The target is a BrnT family toxin from Rhodobium.

Target sequence: MRFLESQEFPEFEWNERKSESNLEKHGFDFDDAISVFEQPHLVDPCDFPDEERLLAIGLLEGVEIAVIYTIRNQNCRVISARRARKNERRAYHQAIRWLEGEGQDRLGTGQKPDR

Starting binder sequence: QKNYSFTLPLEGSKEPNPVFVEEDKERIEVLIDANAALTEAQKEELARQALAVLGLKVTPGEVSESHGITLFPFITKKGKKVYINVPDEEPEDQ

Predicted complex (target, then binder):
Amino acid sequence: MRFLESQEFPEFEWNERKSESNLEKHGFDFDDAISVFEQPHLVDPCDFPDEERLLAIGLLEGVEIAVIYTIRNQNCRVISARRARKNERRAYHQAIRWLEGEGQDRLGTGQKPDR
Amino acid sequence: QKNYSFTLPLEGSKEPNPVFVEEDKERIEVLIDANAALTEAQKEELARQALAVLGLKVTPGEVSESHGITLFPFITKKGKKVYINVPDEEPEDQ
């Protein structure tokens, strides 16, 4: 997994019916979910045959979420979004602790979450 | 690109499962957004039902799983790719 402090995209796109269904199922829509890109988040590739898909793990209003996306013509297309899994939450918090230790005094032995 | 949706029933589920289809020249991508935890057999049954609703005759490829999504890949006789995605239920908090 790579750690990014933020990532900008010219635009976001998604299937509106999926976004509406996500709100009903998980309590947030894709317009909510993309806020993870404005703040520190982890990125990992997904196994998908014909295009590069990526998983972002970050916070939405204090809750760890996972957003699957792809990049099309520099735009972010949101494929799906959900609550983060236990191992994903663990990885996210390890990354955040490393940043907080580094930002505070660098005396803490920063432990990078994964590479 | 064509986007449309329908629902599929699942034995033991009170609510229908939304199915979202996105189709273009190169592929048909399907998301079966099930409302419950699914066994592997249930995921296969939903994928089969989705193909039946779409009226597709396909050859299956190798099933894979990545980041909580099970992917059932298929190819039509004309070589068009069909991907049926079935998300896993939730975080493995056991």
């Amino acid at each position: 997994m790579r750690f990014l402090e933020s990532q900008e995209f010219p635009e976001f796109e998604w299937n509106e019916r999926k976004s509406e269904s996500n709100l009903e199922k998980h309590g947030f829509d894709f317009d909510d979910a993309i806020s993870v890109f404005e703040q520190p988040h982890l990125v990992d590739p997904c196994d998908f045959p014909d295009e590069e898909r990526l998983l972002a793990i970050g916070l939405l209003e204090g809750v760890e979420i996972a957003v699957i996306y792809t990049i099309r013509n520099q735009n972010c297309r949101v494929i799906s979004a959900r609550r983060a899994r236990k191992n994903e939450r663990r990885a996210y918090h390890q990354a955040i602790r490393w940043l907080e230790g580094e930002g505070q005094d660098r005396l803490g032995t920063g432990q990078k979450p994964d590479r | 690109q064509k986007n449309y949706s329908f629902t599929l029933p699942l034995e033991g589920s009170k609510e229908p499962n939304p199915v979202f289809v996105e189709e273009d020249k190169e592929r048909i991508e399907v998301l079966i957004d099930a409302n419950a935890a699914l066994t592997e057999a249930q995921k296969e049954e939903l994928a089969r039902q989705a193909l039946a609703v779409l009226g597709l005759k396909v050859t299956p490829g190798e099933v894979s799983e990545s980041h909580g999504i099970t992917l059932f890949p298929f190819i039509t006789k004309k070589g068009k790719k069909v991907y049926i995605n079935v998300p896993d239920e939730e975080p493995e908090d056991q």

Every structure and change in binding described here is a computer prediction, not an experimental observation.

Q: Does the variant with F20W and K81H gain or lose affinity for the target?

A: It is predicted to lose affinity. The binder's Trp20 rests against target Arg17, Lys18 and Ser21, just as Phe20 does. At binder position 81, lysine forms a salt bridge with target Asp50, which the shorter, mostly neutral histidine only grazes. Binder Glu22 also loses its hydrogen bond to target Asn15. Either replacement could be responsible, and the starting design remains the running best.

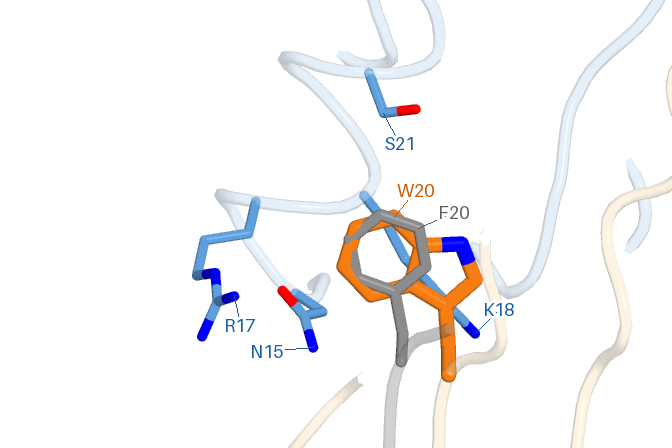
F20W beside target Asn15, Arg17, Lys18 and Ser21, with the old side chain in gray, the new one in orange and target residues in blue. Only one of the repeated predictions is pictured each time, with dashes for its possible hydrogen bonds; the text goes by what most predictions agree on, which may be fewer bonds.

Q: Is the variant with S5D and L46F better, worse or the same as the running best?

A: Better, by prediction. The binder's Ser5 hardly reaches target Arg17, whereas the negatively charged Asp5 forms a salt bridge with it. Binder position 46 sits in a helix and has no lasting target contact as leucine or phenylalanine. The new charge pair is the likelier explanation, though it is not tested alone. Both replacements are carried forward.

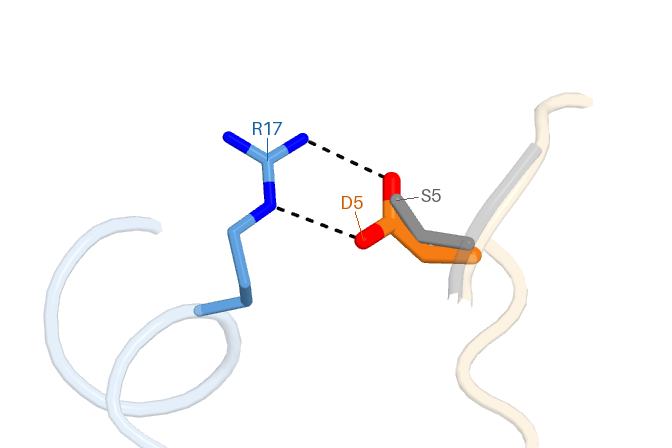
S5D beside target Arg17.

Q: Would F20E with E89I make a stronger or a weaker candidate?

A: Much weaker, it is predicted, with no reliable binding position found. Binder position 20 trades an aromatic ring lying on a target helix for a small charged group, while position 89 loses an acid at the fringe of target Arg85. Glutamate might seem a match for target Arg17 and Lys18, but their long hydrocarbon stems may prefer a ring. Neither replacement is kept.

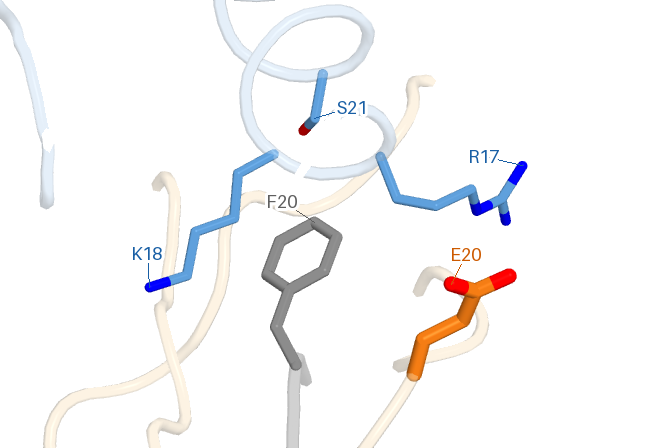
F20E laid onto the earlier design's pose, with target Arg17, Lys18 and Ser21.

Q: Rank N3H, N35I and E89A together against the running best: which binds more strongly?

A: The running best is predicted to bind far more strongly, and the variant cannot be placed with confidence. The binder's Asn3, Asn35 and Glu89 only brush target Asn15, Lys25 and Arg85, respectively, so their contacts do not explain so large a drop. The running best stands.

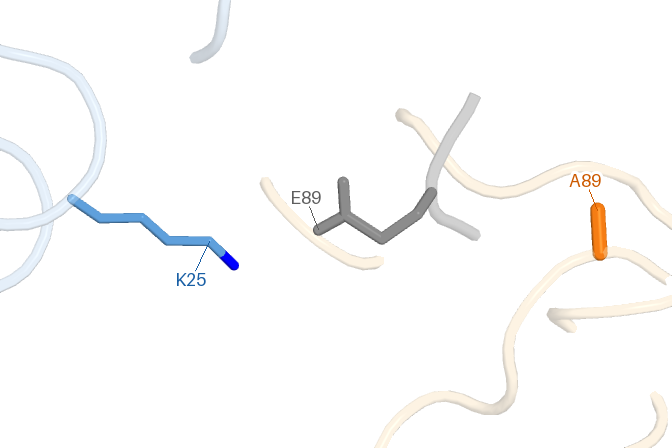
E89A laid onto the earlier design's pose, with target Lys25.

Q: Tell me whether F20Y, E29M and Q94E together gain or lose affinity.

A: They lose predicted affinity. The binder's Tyr20 still covers target Arg17 and Lys18, but touches Asn15 in place of Ser21. Binder Met29 leans on target Phe48, giving up the salt bridge that Glu29 makes with target Arg53, and position 94 stays clear of the target. Binder Glu22 trades target Asn15 and Lys18 for Arg72. The new contacts apparently fail to repay the old ones, and the variant is dropped.

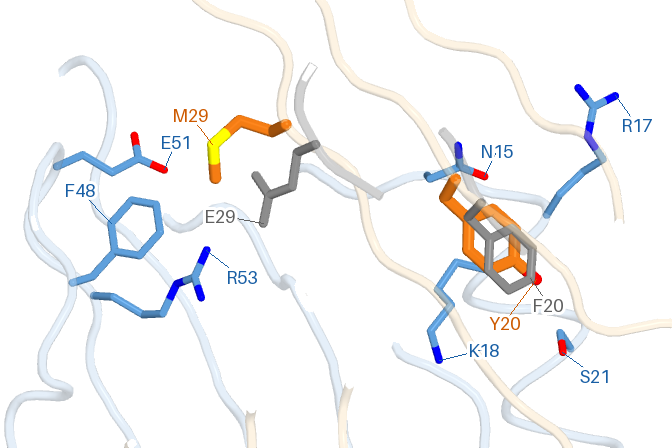
F20Y and E29M with target residues including Arg17, Lys18, Phe48 and Arg53.

Q: Is the variant with K14D and K57E better, worse or the same?

A: About the same, in the prediction. Both replacements reverse a charge in a binder loop that has no lasting contact with the target, before or after. Extra negative charge away from the interface seems to do little, and this step is not carried forward.

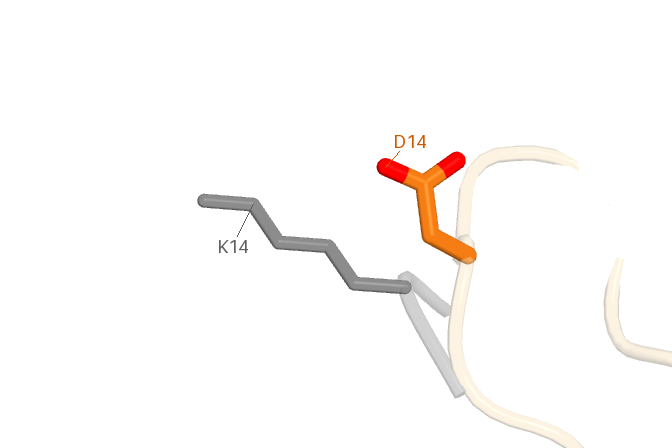
K14D, with no target residue close enough to be drawn.

Q: Would F20W with E22R be a stronger or a weaker candidate?

A: Far weaker, as modelled, and without a dependable pose. The binder's Glu22 normally pairs with target Lys18 and Arg77 and hydrogen-bonds to Asn15. Arginine would put a positive charge among those positive neighbors, a plausible source of trouble, although the bulkier ring at binder position 20 may contribute. Both are discarded.

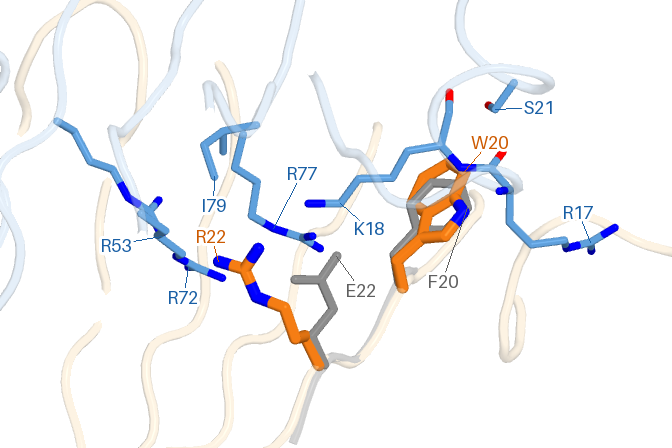
F20W and E22R laid onto the earlier design's pose, with target residues including Arg17, Lys18, Arg72 and Arg77.

Q: Which binds more strongly, the variant with K57E and P87E or the running best?

A: The variant is predicted to be stronger. The binder's Pro87 makes no steady target contact, but Glu87 reaches from its strand to form a salt bridge with target Arg82 and a hydrogen bond with Ser80. Elsewhere, binder Asn3 and Tyr4 pick up contacts, while Glu22 lets go of target Lys18. Binder Glu57 remains away from the target and was already part of a neutral step, which points to P87E as the likely source of the gain. Both join the running best.

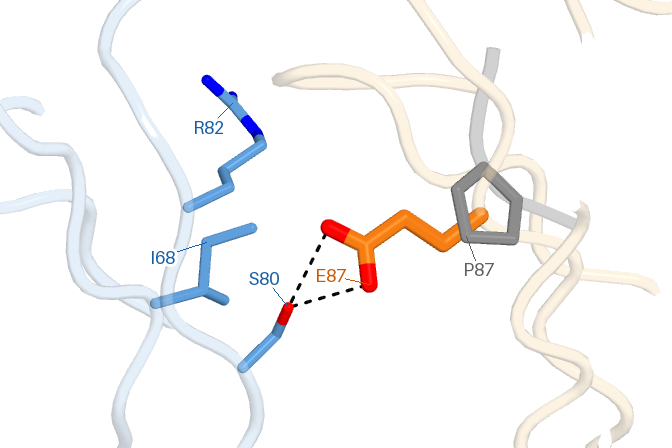
P87E beside target Ile68, Ser80 and Arg82.

Q: Does the variant with V19T, L31M and E62P gain or lose affinity?

A: It gains predicted affinity. The binder's Met31 lies against target Lys18, as Leu31 does, and binder positions 19 and 62 stay out of contact. Binder Ser66 regains a hydrogen bond to the backbone of target Asp47, while the recent contacts of binder Asn3 and Tyr4 disappear. These changes offer no clear explanation. All three replacements are carried forward.

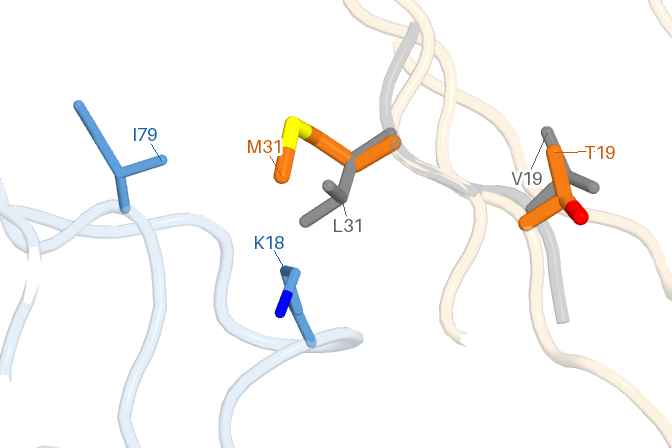
L31M and V19T with target Lys18 and Ile79.

Q: Is F20M with L71M better, worse or the same as the running best?

A: Much worse, the prediction says. The binder's Met20 still touches target Arg17 and Lys18, swapping Ser21 for Asn15, and Met71 keeps leucine's partners, target Phe48 and Pro49. Binder Asn35 loses a hydrogen bond to target Lys25. Flexible methionines may fit less snugly than a flat ring and a branched chain, but the contacts hardly account for a drop this size. Neither is kept.

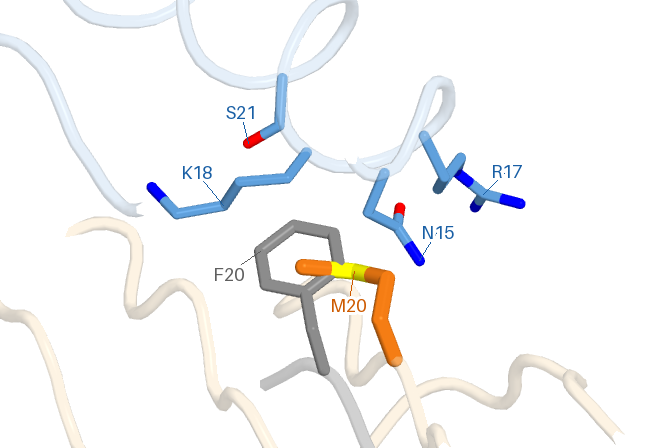
F20M beside target Asn15, Arg17, Lys18 and Ser21.

Q: Would E90V with D93Y make a stronger or a weaker candidate?

A: A much weaker one, by prediction. In the binder's tail, Glu90 lies along target Arg85 and Lys86 and hydrogen-bonds to the Lys86 backbone. Valine cannot make that bond with its side chain and touches only Arg85. Binder Tyr93 loses the aspartate's faint contact with target Lys86. Removing acids beside this positive patch probably costs binding, and the variant is set aside.

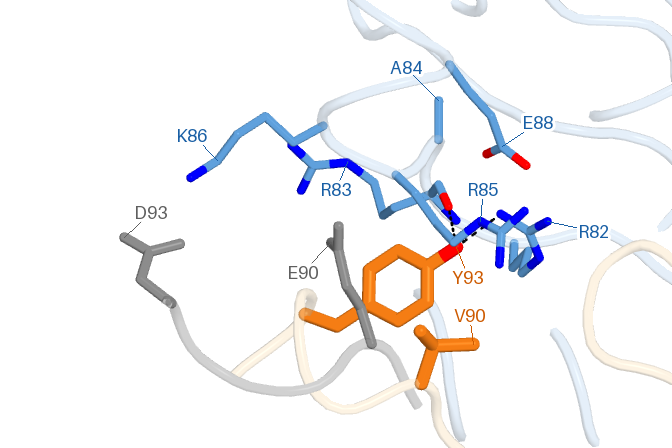
E90V and D93Y with target residues including Arg85 and Lys86.

Q: Rank S64A with E90W against the running best: which binds more strongly?

A: The running best, by a wide predicted margin. The binder's Trp90, like valine, keeps target Arg85 but loses Lys86, so bulk seems no substitute for glutamate. Binder Ala64 settles against target Phe48. The whole binder shifts, and its Glu29 leaves target Arg53 for Arg72 and Arg77. Both replacements are dropped.

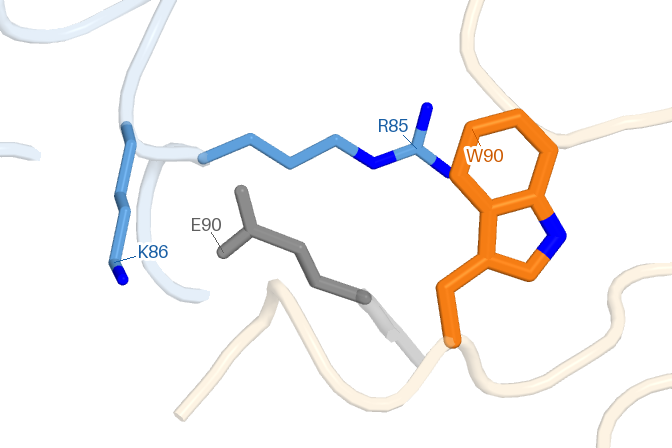
E90W beside target Arg85 and Lys86.

Q: Tell me whether I75T with N85L gains or loses affinity.

A: Neither, as predicted affinity is about unchanged. Binder position 75 stays away from the target. The binder's Asn85 skims target Phe48 and Arg53, and Leu85 sits more firmly against Phe48. Leucine suits an aromatic neighbor, yet the added contact brings no evident gain, and the running best stands.

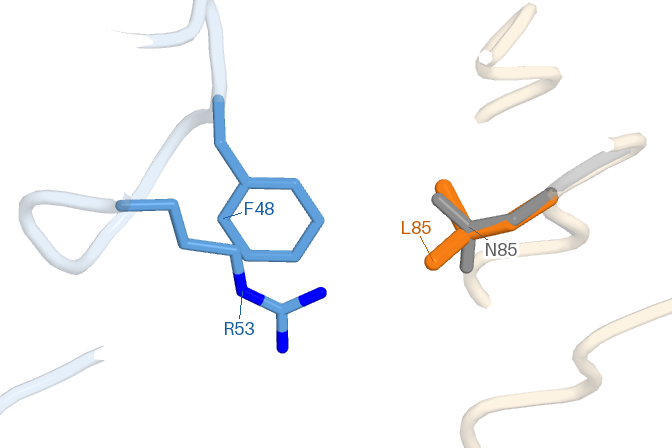
N85L beside target Phe48 and Arg53.

Q: Is the variant with R27L, D88N and E90Q better, worse or the same?

A: It is predicted to be worse. The binder's Leu27 removes a positive charge from near target Arg53 and Arg72, but also forfeits the salt bridge with target Glu51. Binder Asn88 and Gln90 resemble the original acids in shape, yet lose their hold on target Arg85 and Lys86, suggesting that charge matters there. The pose also shifts, and none of the three is kept.

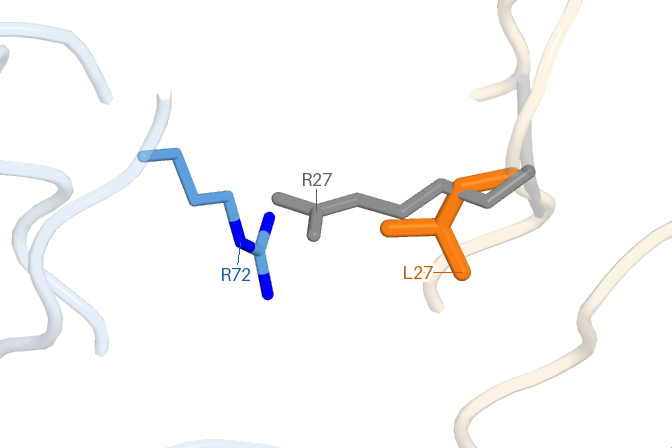
R27L beside target Arg72, with the old binder laid onto the new pose.

Q: Would E29R with D33M be a stronger or a weaker candidate?

A: Far weaker, in the prediction. The binder's Arg29 gives up target Arg53 and pairs with Glu51, but it sits near the like charge of target Arg72, and binder Arg27 loses its own bridge to Glu51. Binder Met33 cannot replace the salt bridge from Asp33 to target Lys25. This strand seems to need its acids, and the variant is discarded.

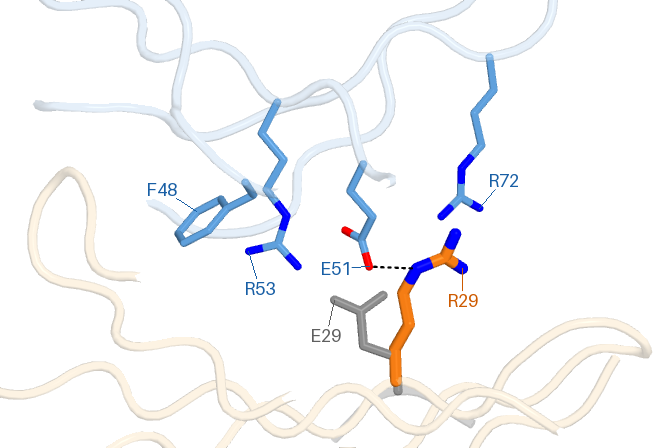
E29R among target Phe48, Glu51, Arg53 and Arg72.

Q: Which binds more strongly, the variant with E22L and E87Q or the running best?

A: The running best is predicted to be much stronger. The binder's Leu22 loses glutamate's links to target Asn15 and Arg77. Binder Gln87 keeps the hydrogen bond to target Ser80 and still touches Arg82, but has no charge to pair with it. Salt bridges from binder Asp5 and Asp33 break too. Lost charge pairing is the probable cause, and neither replacement stays.

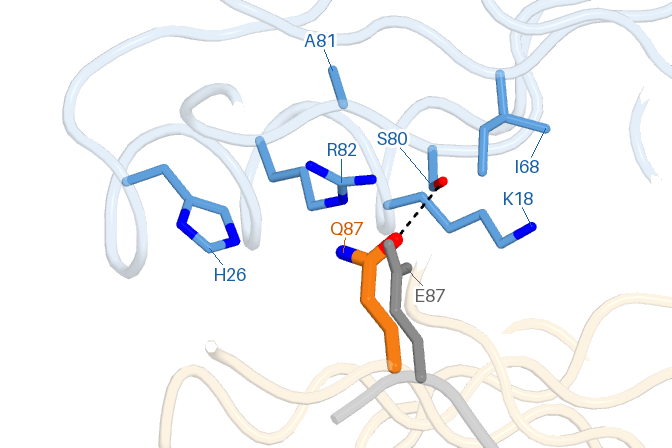
E87Q with target residues including Ile68, Ser80 and Arg82.

Q: Does the variant with D33E and E89S gain or lose affinity?

A: It loses a great deal of predicted affinity. In the running best, the binder's Asp33 and Glu89 both pair with target Lys25. The longer Glu33 hydrogen-bonds to target Ser21 instead, and Ser89 scarcely reaches Lys25. Binder Asp88 also loses target Arg85. Keeping the charge at position 33 apparently does not preserve the geometry, and the variant is dropped.

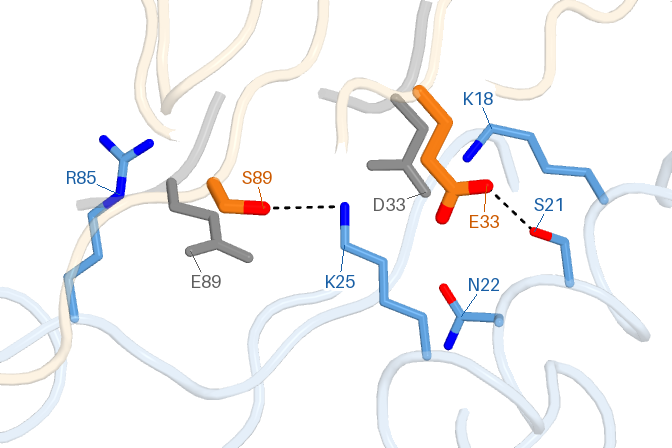
D33E and E89S with target residues including Ser21, Lys25 and Arg85.

Q: Is the variant with D33S, Y83W and E89D better, worse or the same?

A: Worse, as computed. The binder's Ser33 and the shorter acid Asp89 both lose their salt bridges to target Lys25. Binder Tyr83 covers target Phe48, Pro49 and Asp50 and hydrogen-bonds to Asp50, whereas Trp83 lies on Asp50 and Glu51 without that bond. New polar contacts elsewhere seem not to compensate, and these replacements are not kept.

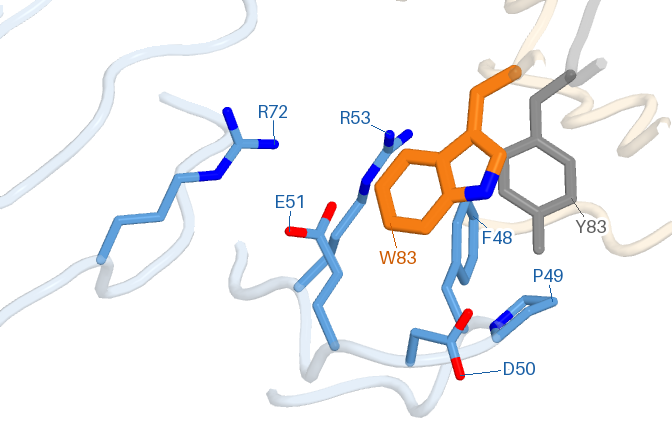
Y83W with target residues including Phe48, Pro49, Asp50 and Glu51.

The best design overall carries S5D, V19T, L31M, L46F, K57E, E62P and P87E. It is predicted to bind far better than the starting design, with a confidently modelled interface.

Final binder sequence: QKNYDFTLPLEGSKEPNPTFVEEDKERIEVMIDANAALTEAQKEEFARQALAVLGLEVTPGPVSESHGITLFPFITKKGKKVYINVEDEEPEDQ

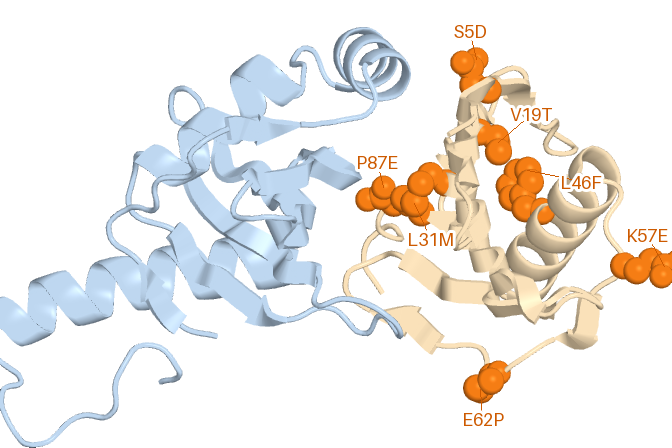
The final complex, with the target in pale blue, the binder in pale orange and side chains that differ from the start as orange spheres.

What does this target want from a binder? Replacements came in groups, so single positions are read by inference, but the predictions favor acids placed against the target's positive residues. Binder Asp5 meets target Arg17, Glu22 meets Arg77, Glu29 meets Arg53 and Glu87 meets Arg82. Binder Asp33 and Glu89 share target Lys25, with their lengths seeming to matter, while binder Asp88 and Glu90 hold target Arg85 and Lys86.

Against the target's helix, the predictions favor phenylalanine at binder position 20, with methionine or leucine at 31. On the target loop from Phe48 to Glu51, they favor the binder's Leu71 and Tyr83 for packing, and its Lys81 and Arg27 for pairing with target Asp50 and Glu51. Binder Ser66, His67 and Ile69 also carry the interface, with His67 hydrogen-bonding to target Asp44, though no alternatives were tried there.

The predictions argue against neutralizing or reversing the interface acids, replacing binder Phe20, or trading a salt bridge for a hydrophobic contact.